# An antibody Fv against an acidic loop of a phage LZ1 protein

Let us begin with a methionine. It sat in a loop with a glycine and a pair of aspartates on either side, a greasy side chain amid negative charge. That loop belonged to our target, the uncharacterized 14.8 kDa protein in the frd-Gp32 intergenic region of Enterobacteria phage LZ1.

Here was the target: MEIGKKYELNPHRIKSFIDISSSNANMVGIIQENGGWFEVKSILSLDGFDYVTEIICANGEIYNDDGMGDDYFELSEEEFYCFREYKEPTSEEDKVEDKVYDVTKIHCIVDENNVDEIIELLRKTFKA

And here was the starting antibody Fv: VH: QITLKESGPTLVKPTQTLTLTCTFSGFSRDSIGRGTSWIRQPPGKALEWLALIYSNDEKYNNPSLKSRLTVTKDTSKNQVVLTMTNMDPVDTATYYCARRFGKRPFAYWGQGTLVTVSS VL: DIQMTQSPSSLSTSVGDRVTITCRASQGINIWLAWYQQKPGKAPKLLIYEANELHSGVASRFSGSGSGTDFTFTISSLQPEDVATYFCQQYDGPPLTFGQGTKLEIK

Here is the predicted structure of the unmutated complex.
């Protein structure tokens, strides 16, 4: 993770994130209740490990490792793999017509938060 | 290695102001005051939380002592300072500084300093 | 203010016995509870955080459980070096508050 970049939870790894520590469910709540993504504002390097110590959520709310209880936010380097870089939906890179895709199969996890996006992906990929 | 050490007077007279300093080592300067608390323990009694200072300088004082307490930090000296006014014999206690580490509320403690308030 | 009530106030038991200490919060604190060990003349030592997470370097005979208002601390097999006072502490929010302590002794 890098300061100034935007990230979201990988939907396939939310359970893995909570399994690392049950208190991570509260951080999932912070991200999802405040717009679904965040920008990294601060990283602390300690003993060769990186920690995300402050974020700005999509709605502008700030969370950090000074928060207490349900407001606590801190990501250790071992948790970074549960996240992916957030890309703006209107990016030119989201247009599949300019890319060569030989897709014969899609494997994805569908929930109430992404079902409309998955339906649209299936229509575009397989011309349904 | 992360360590905390309290320093200041061990004897004060009633009505005097106590100033205690917590000095950190093994921390980045940017991390000084990240969830640092002052906690006291009268001889043979329970722990009482006094004050907390965050890395962004937000401060919380125990409401029972609120006007008597000031907590500040000096990042250039790796220090957090407690000032407590109008000392009374009931304030005789061992005073600790303690610091958060990650998800752990008080992972690091100083050794404590006994402060006696007596005429 | 969130009051923390520990039980029992003191406990005397034998080496190898299972020890159980309880802590009750005056309101829900989710999982934001820690347990500390304090030996005479020394600072408290963190044992457990988030109600059930063992702090690094702490022996596996120590454990915690609970959520909301009712919490339990357990020593599965008491050792001579476990003679100490044990405290719970909530950190759901300021003011941070401690239980009154449980003094543990060996018969």
């Amino acid at each position: 993770m890098e300061i100034g970049k935007k990230y979201e939870l990988n939907p396939h790894r939310i359970k893995s994130f909570i399994d690392i520590s049950s208190s991570n469910a509260n951080m999932v709540g912070i991200i999802q209740e405040n717009g679904g993504w965040f920008e990294v504002k601060s990283i602390l390097s300690l003993d060769g490990f990186d920690y995300v110590t402050e974020i700005i959520c999509a709605n502008g709310e700030i969370y950090n490792d000074d928060g207490m209880g349900d407001d606590y936010f801190e990501l250790s380097e071992e948790e970074f793999y549960c996240f992916r870089e957030y890309k703006e939906p209107t990016s030119e890179e989201d247009k599949v017509e300019d890319k060569v895709y030989d897709v014969t199969k899609i494997h994805c996890i569908v929930d109430e938060n992404n079902v409309d996006e998955i339906i649209e992906l299936l229509r575009k990929t397989f011309k349904a | 290695q992360i360590t905390l050490k309290e320093s200041g007077p061990t004897l004060v007279k009633p009505t005097q102001t106590l100033t205690l300093t917590c000095t950190f080592s093994g921390f980045s300067r940017d991390s000084i005051g990240r969830g640092t608390s002052w906690i006291r323990q009268p001889p043979g009694k329970a722990l009482e939380w006094l004050a907390l200072i965050y890395s962004n300088d937000e401060k919380y004082n125990n409401p029972s002592l609120k006007s008597r307490l000031t907590v500040t930090k000096d990042t250039s000296k790796n220090q957090v300072v407690l000032t407590m006014t109008n000392m009374d014999p009931v304030d005789t206690a061992t005073y600790y500084c303690a610091r958060r580490f990650g998800k752990r509320p008080f992972a690091y403690w100083g050794q404590g300093t006994l402060v006696t308030v007596s005429s | 203010d969130i009051q923390m009530t520990q039980s029992p106030s003191s406990l005397s038991t034998s080496v190898g016995d299972r020890v159980t200490i309880t802590c009750r919060a005056s309101q829900g604190i989710n999982i934001w509870l820690a347990w500390y060990q304090q030996k005479p003349g020394k600072a408290p030592k963190l044992l457990i955080y988030e109600a059930n997470e063992l702090h690094s370097g702490v022996a596996s005979r120590f454990s915690g459980s609970g959520s909301g208002t009712d919490f339990t601390f357990t020593i599965s097999s008491l050792q001579p070096e476990d003679v100490a006072t044990y405290f719970c502490q909530q950190y759901d929010g300021p003011p941070l508050t401690f239980g009154q302590g449980t003094k543990l002794e060996i018969k």

Every structure was modelled, and every verdict on binding was a prediction from that model, not a measurement. I will number sequentially along each chain and mark antibody residues as heavy or light; unmarked residues are the target's.

At the start, heavy Arg34, Tyr54 and Ser55 faced target Asp65 and Asp66, while heavy Arg100 hydrogen-bonded to the loop's backbone. Light Pro94 and Leu96 rested against our methionine, Met68. Light Asn30 and Trp32 bonded to Asp70, and heavy Lys103 reached Ser21, Asn24, Tyr72 and Glu79. A script then mutated the running best to make each candidate.

## Heavy p.Asn56Tyr/p.Arg100His

Tyrosine at heavy 56 in CDR-H2, with histidine at heavy 100 in CDR-H3, was predicted to weaken binding, so the start remained the running best. Heavy Asn56 had only grazed Asp66, whereas heavy Arg100 had bonded to the backbone of Asp65 and Gly67. The model could not place this candidate reliably, so I cannot tell you which mutation mattered.

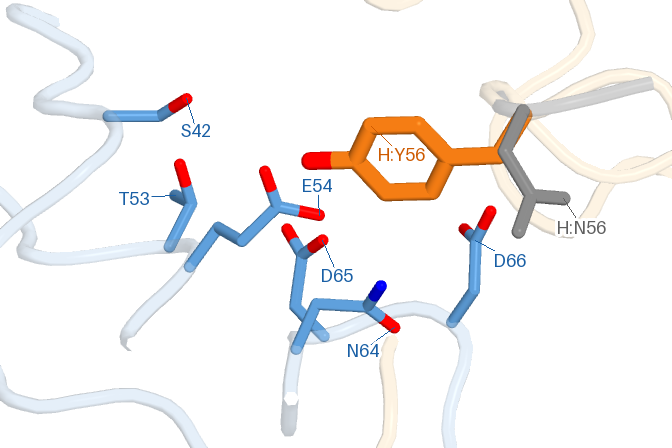
Heavy p.Asn56Tyr near Glu54, Asp65 and Asp66, with the old side chain gray, the new one orange and target residues blue. Dashes in these pictures mark polar contacts in a single prediction; the discussion ignores those that don't recur across predictions.

## Heavy p.Asn56Arg/light p.Asp92Ser

With arginine at heavy 56 and serine at light 92 in CDR-L3, the modelled interaction got much stronger, and both were carried forward. The arginine formed salt bridges with Glu54, Asp65 and Asp66, plausibly because a long, positive side chain suited that acidic cluster. Light 92 skimmed Met68 and Gly69 before and after, but removing its negative charge may also have helped.

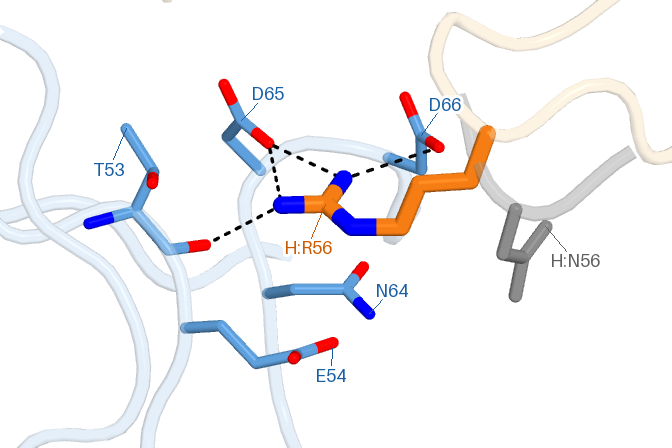
Heavy p.Asn56Arg beside target Thr53, Glu54, Asn64, Asp65 and Asp66.

## Heavy p.Ser55His/p.Arg100Gln

Histidine at heavy 55 in CDR-H2 and glutamine at heavy 100 slightly improved predicted binding, and both joined the running best. Heavy 55 kept only its backbone bond to Asp66. The glutamine still bonded to Gly67 but exchanged Asp65 and Tyr72 for Met68. Meanwhile, heavy Ile32 settled against Leu46, Tyr51 and Glu74, perhaps offsetting the lost bonds.

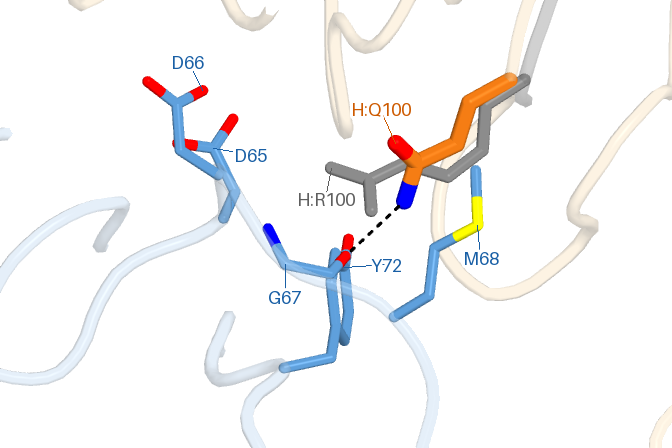
Heavy p.Arg100Gln with target Asp65, Gly67, Met68 and Tyr72.

## Heavy p.Gly102Phe/p.Lys103Arg

Next, CDR-H3 received phenylalanine at heavy 102 and arginine at heavy 103. Predicted binding was essentially unchanged, and neither was kept. Where glycine had brushed Tyr72, the ring lay against Tyr51 and Glu74. The arginine gave up lysine's bond to Ser21 and paired with Glu74 and Glu79. Notice that attractive new contacts did not guarantee a gain.

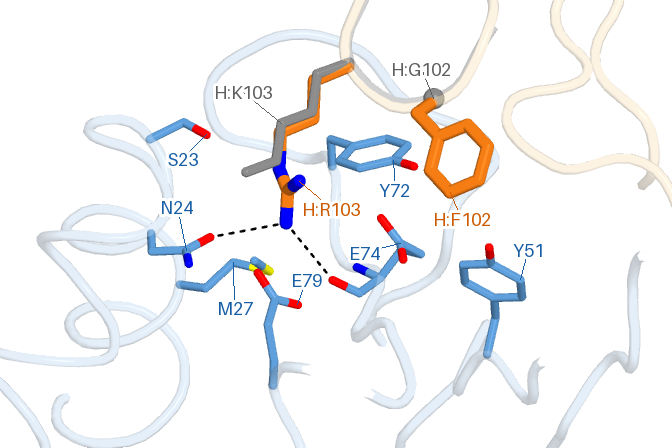
Heavy p.Gly102Phe/p.Lys103Arg among target Tyr51, Tyr72, Glu74 and Glu79.

## Heavy p.Tyr54Asn/p.Arg56Asn/light p.Ser92Lys

Asparagines at heavy 54 and 56, with lysine at light 92, sharply reduced predicted binding, and the candidate was dropped. Heavy 56 lost its salt bridges, heavy 54 lost touch with Gly67, and the lysine hardly met the target. The antibody also shifted position. Shortening both CDR-H2 side chains may have loosened their hold on the acidic loop.

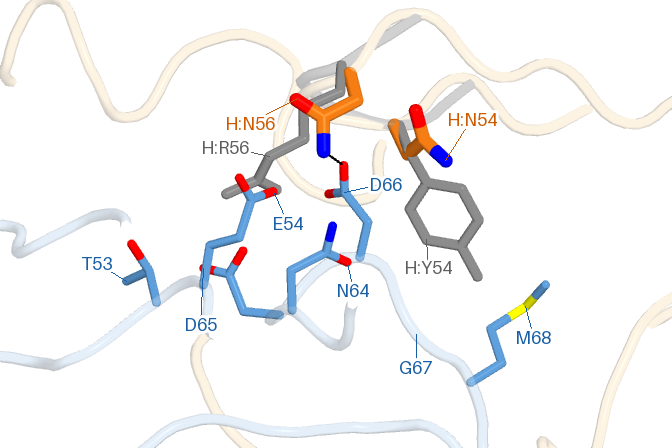
Heavy p.Tyr54Asn/p.Arg56Asn facing target Glu54, Asp65, Asp66 and Gly67.

## Heavy p.Arg34His/p.Lys103Tyr

When heavy 34 in CDR-H1 became histidine and heavy 103 became tyrosine, the modelled interaction got much weaker. The running best stood. The histidine actually gained hydrogen bonds to Asp65 and Glu74. The tyrosine stayed against Tyr72 but lacked lysine's bonds to Ser21, Ser23 and Asn24, suggesting that this polar patch preferred a flexible, positive donor.

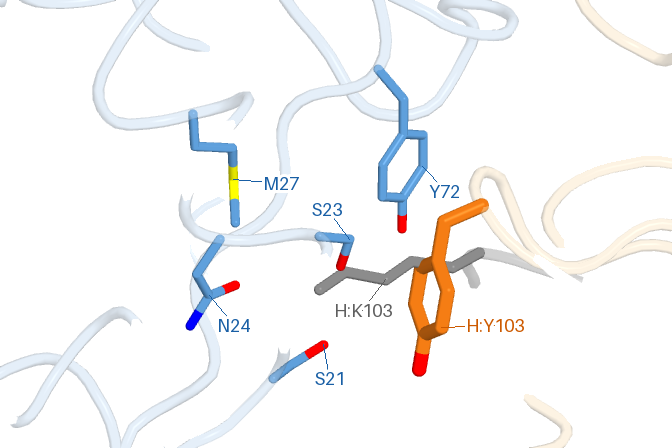
Heavy p.Lys103Tyr near target Ser21, Ser23, Asn24 and Tyr72.

## Heavy p.His55Ser/p.Gly102Phe/light p.Pro94Phe

Serine at heavy 55, with phenylalanines at heavy 102 and light 94, left predicted binding about level, and nothing was carried forward. The serine recovered its side-chain bond to Asp66, while light 94 in CDR-L3 stayed disengaged. Heavy Phe102 met Tyr51 and Glu74 just as heavy Ile32 left them, so one hydrophobic group may simply have replaced another.

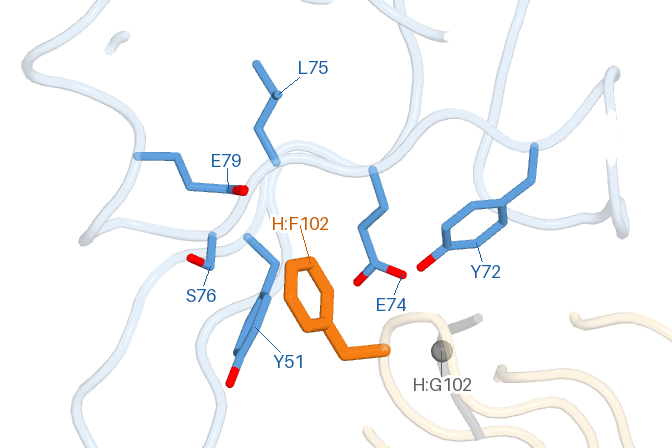
Heavy p.Gly102Phe with target Tyr51, Glu74, Leu75 and Ser76.

## Heavy p.Ser28Trp/p.Gly33Asn

In CDR-H1, tryptophan at heavy 28 with asparagine at heavy 33 was predicted to weaken binding, and the pair was set aside. The tryptophan covered Leu44 and Leu46, far more than serine had reached. But heavy 33 lost its backbone bond to Asp65, and heavy Ile32 lost its packing. Perhaps this antibody loop needed glycine's flexibility.

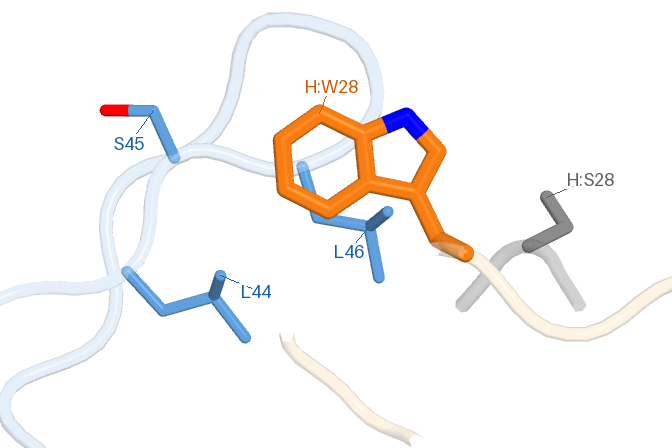
Heavy p.Ser28Trp near target Leu44, Ser45 and Leu46, with the old binder laid onto the new pose.

## Heavy p.Ser28Met/p.Phe106Leu/light p.Trp32Thr

This candidate combined methionine at heavy 28, leucine at heavy 106 in CDR-H3 and threonine at light 32 in CDR-L1. Predicted binding was reduced, so it was discarded. The heavy positions lost only glancing contacts. Light Trp32, however, had spanned Ser23, Asn26, Gly69 and Asp70, and threonine reached only Gly69. Light 30 and 32 both stopped bonding to Asp70, making the missing ring the likeliest cause.

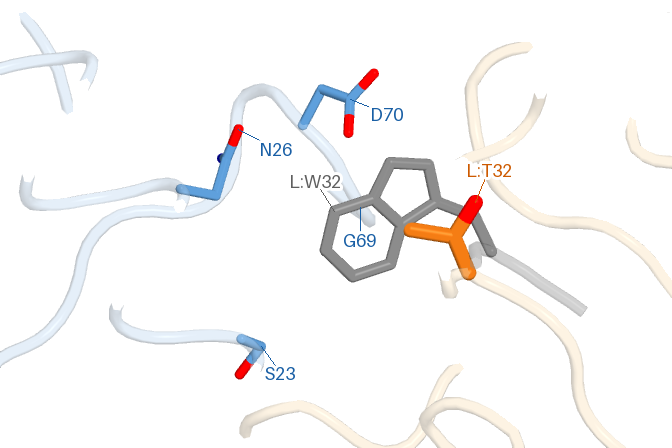
Light p.Trp32Thr beside target Ser23, Asn26, Gly69 and Asp70.

## Heavy p.Ile32Lys/p.Gly102Phe

Pairing lysine at heavy 32 in CDR-H1 with phenylalanine at heavy 102 made the modelled interaction slightly weaker, and the running best held. The ring took over Leu46, Tyr51 and Glu74 from the isoleucine, while the lysine found no lasting partner. Heavy Gly33 also lost its bond to Asp65. Positive charge, it seemed, needed the right placement even on an acidic target.

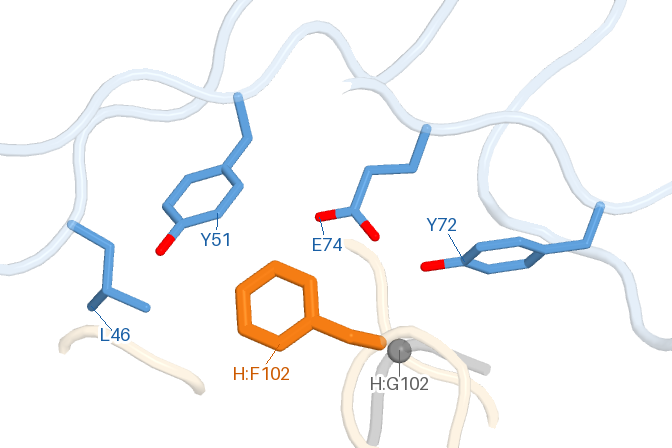
Heavy p.Gly102Phe among target Leu46, Tyr51, Tyr72 and Glu74.

## Heavy p.Arg34Glu/p.Arg56Lys/light p.Trp32Lys

Glutamate at heavy 34, with lysines at heavy 56 and light 32, was predicted to weaken binding greatly, and none was retained. No trustworthy arrangement emerged, so we have only the old contacts to reason from. Glutamate near Asp65 might have been repelled, and the other mutations replaced side chains that had engaged both ends of the acidic loop.

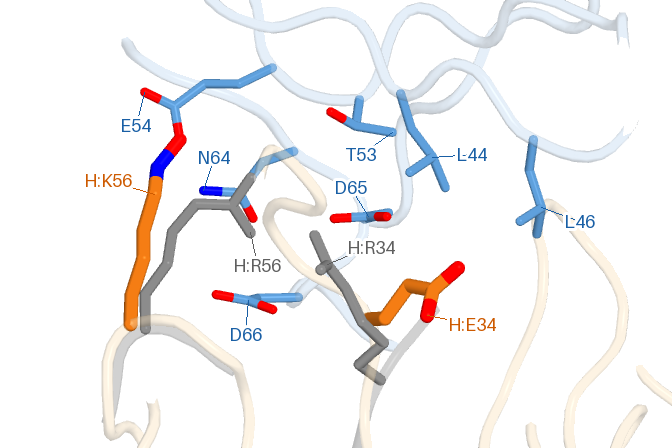
Heavy p.Arg34Glu/p.Arg56Lys with target Glu54, Asp65 and Asp66.

## Heavy p.Arg29Leu/p.His55Ser/p.Arg56Asn

With leucine at heavy 29 in CDR-H1, serine at heavy 55 and asparagine at heavy 56, predicted binding barely moved, and the running best stayed. Heavy 29 lost its bond to Tyr51, and heavy 56 its salt bridges. However, the serine bonded to Asp66 and heavy Arg34 formed a salt bridge there, possibly compensating. So heavy Arg56 was not indispensable.

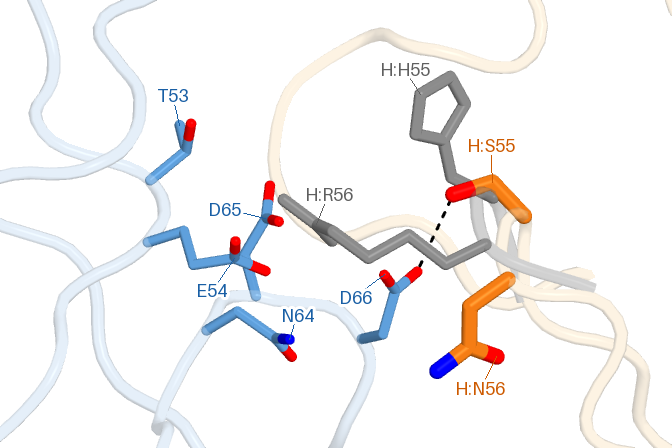
Heavy p.His55Ser/p.Arg56Asn near target Glu54, Asn64, Asp65 and Asp66.

## Heavy p.Arg56Asn/light p.Asn30Arg/p.Ser92Met

Asparagine at heavy 56 then came with arginine at light 30 in CDR-L1 and methionine at light 92. The modelled interaction weakened, and the candidate was dropped. Light Arg30 gained a salt bridge to Asp70, while light Met92 remained peripheral. Heavy 56 again surrendered its salt bridges, and this time the gains apparently did not cover the loss.

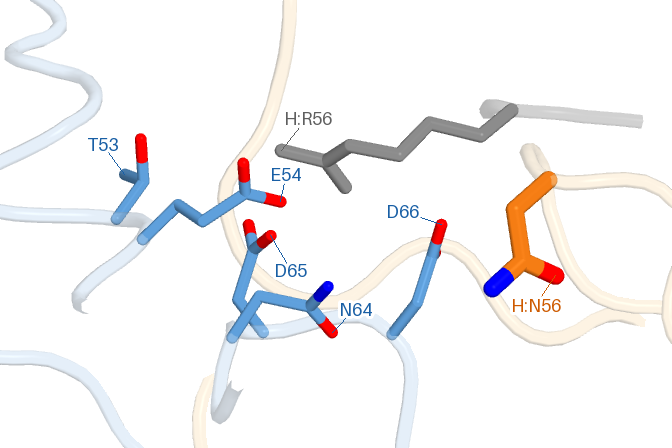
Heavy p.Arg56Asn facing target Glu54, Asp65 and Asp66.

## Heavy p.Arg29Lys/p.Arg56Lys/p.Lys103Arg

What about lysines at heavy 29 and 56 and arginine at heavy 103? Predicted binding was effectively unchanged, and none was adopted. Heavy Lys29 let go of Tyr51, heavy Lys56 kept a salt bridge only to Glu54, and heavy Arg103 traded Ser21 and Ser23 for Glu74 and Glu79. Preserving each charge may have cushioned these rearrangements.

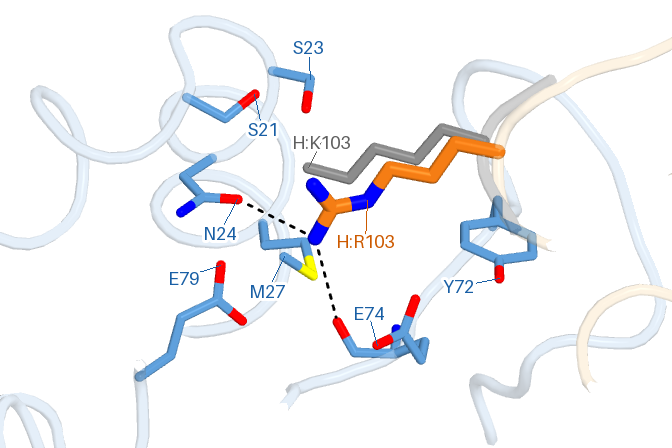
Heavy p.Lys103Arg beside target Ser21, Ser23, Asn24, Tyr72, Glu74 and Glu79.

## Heavy p.Ile32Ser/p.Gly102Phe/p.Lys103Arg

Serine at heavy 32, phenylalanine at heavy 102 and arginine at heavy 103 were predicted to strengthen binding slightly, and all entered the running best. The serine hydrogen-bonded to Asp65 and Tyr72, leaving isoleucine's former partners Tyr51 and Glu74 to the ring. The arginine kept Ser21, Ser23 and Tyr72. Recall that the two CDR-H3 mutations alone had been neutral, so in their company the serine appeared to tip the balance.

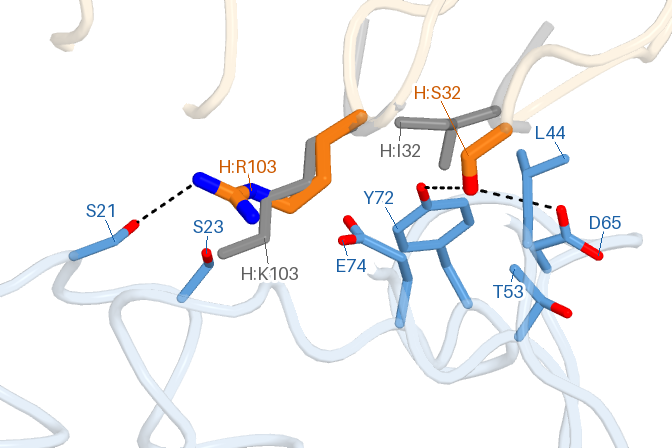
Heavy p.Ile32Ser/p.Lys103Arg with target Ser21, Ser23, Asp65 and Tyr72.

## Heavy p.Gln100Arg/p.Phe102Gly

Returning heavy 100 to arginine and heavy 102 to glycine reduced predicted binding, and neither was kept. The arginine regained the Asp65 backbone but left Met68, while the glycine bonded to Tyr72 without covering Tyr51 or Glu74. Heavy Ser32 and Gly33 lost their hydrogen bonds too, hinting that CDR-H1 and CDR-H3 depended on each other.

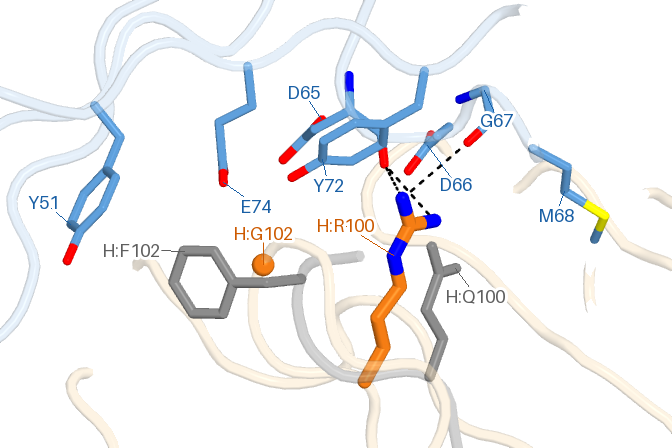
Heavy p.Gln100Arg/p.Phe102Gly among target Tyr51, Asp65, Met68, Tyr72 and Glu74.

## Heavy p.Ile32Ser/p.Ser55His/p.Asn56Arg/p.Arg100Gln/p.Gly102Phe/p.Lys103Arg/light p.Asp92Ser

These mutations made up the overall best design, with a confidently modelled interface and predicted binding far stronger than at the start.

Here was its sequence: VH: QITLKESGPTLVKPTQTLTLTCTFSGFSRDSSGRGTSWIRQPPGKALEWLALIYHRDEKYNNPSLKSRLTVTKDTSKNQVVLTMTNMDPVDTATYYCARQFFRRPFAYWGQGTLVTVSS VL: DIQMTQSPSSLSTSVGDRVTITCRASQGINIWLAWYQQKPGKAPKLLIYEANELHSGVASRFSGSGSGTDFTFTISSLQPEDVATYFCQQYSGPPLTFGQGTKLEIK

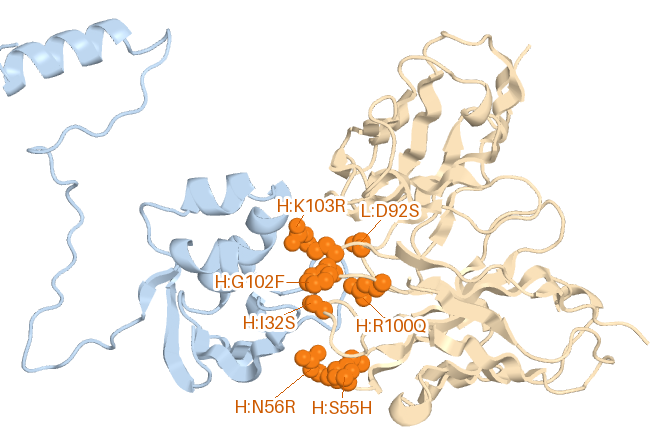
The whole final complex, with the target pale blue, the binder pale orange and side chains differing from the start as orange spheres.

So what did this target want? At Glu54, Asp65 and Asp66, the predictions favored well-placed positive charge, supplied by heavy Arg56 and Arg34, although lysine or asparagine at heavy 56 was tolerated in certain combinations. Alongside, they favored small hydrogen-bonding residues at heavy 32 and 33, an aromatic ring at heavy 54 and a backbone bond from heavy 55.

Our methionine ended up against heavy Gln100, heavy Pro105 and light Tyr91. Around it, the predictions favored a broad tryptophan at light 32 over Gly69 and Asp70, and a long, positive donor at heavy 103 near Ser21 and Ser23. Phenylalanine at heavy 102 covered Tyr51 and Glu74, but accompanied a gain only with serine at heavy 32.

They disfavored candidates that shrank light Trp32, replaced heavy Gly33, put tyrosine at heavy 103 or acid at heavy 34, or removed the heavy Arg56 salt bridges without nearby compensation. Each of those changes came with others, so take them as cautions about combinations, and weigh every new contact against the ones it displaces.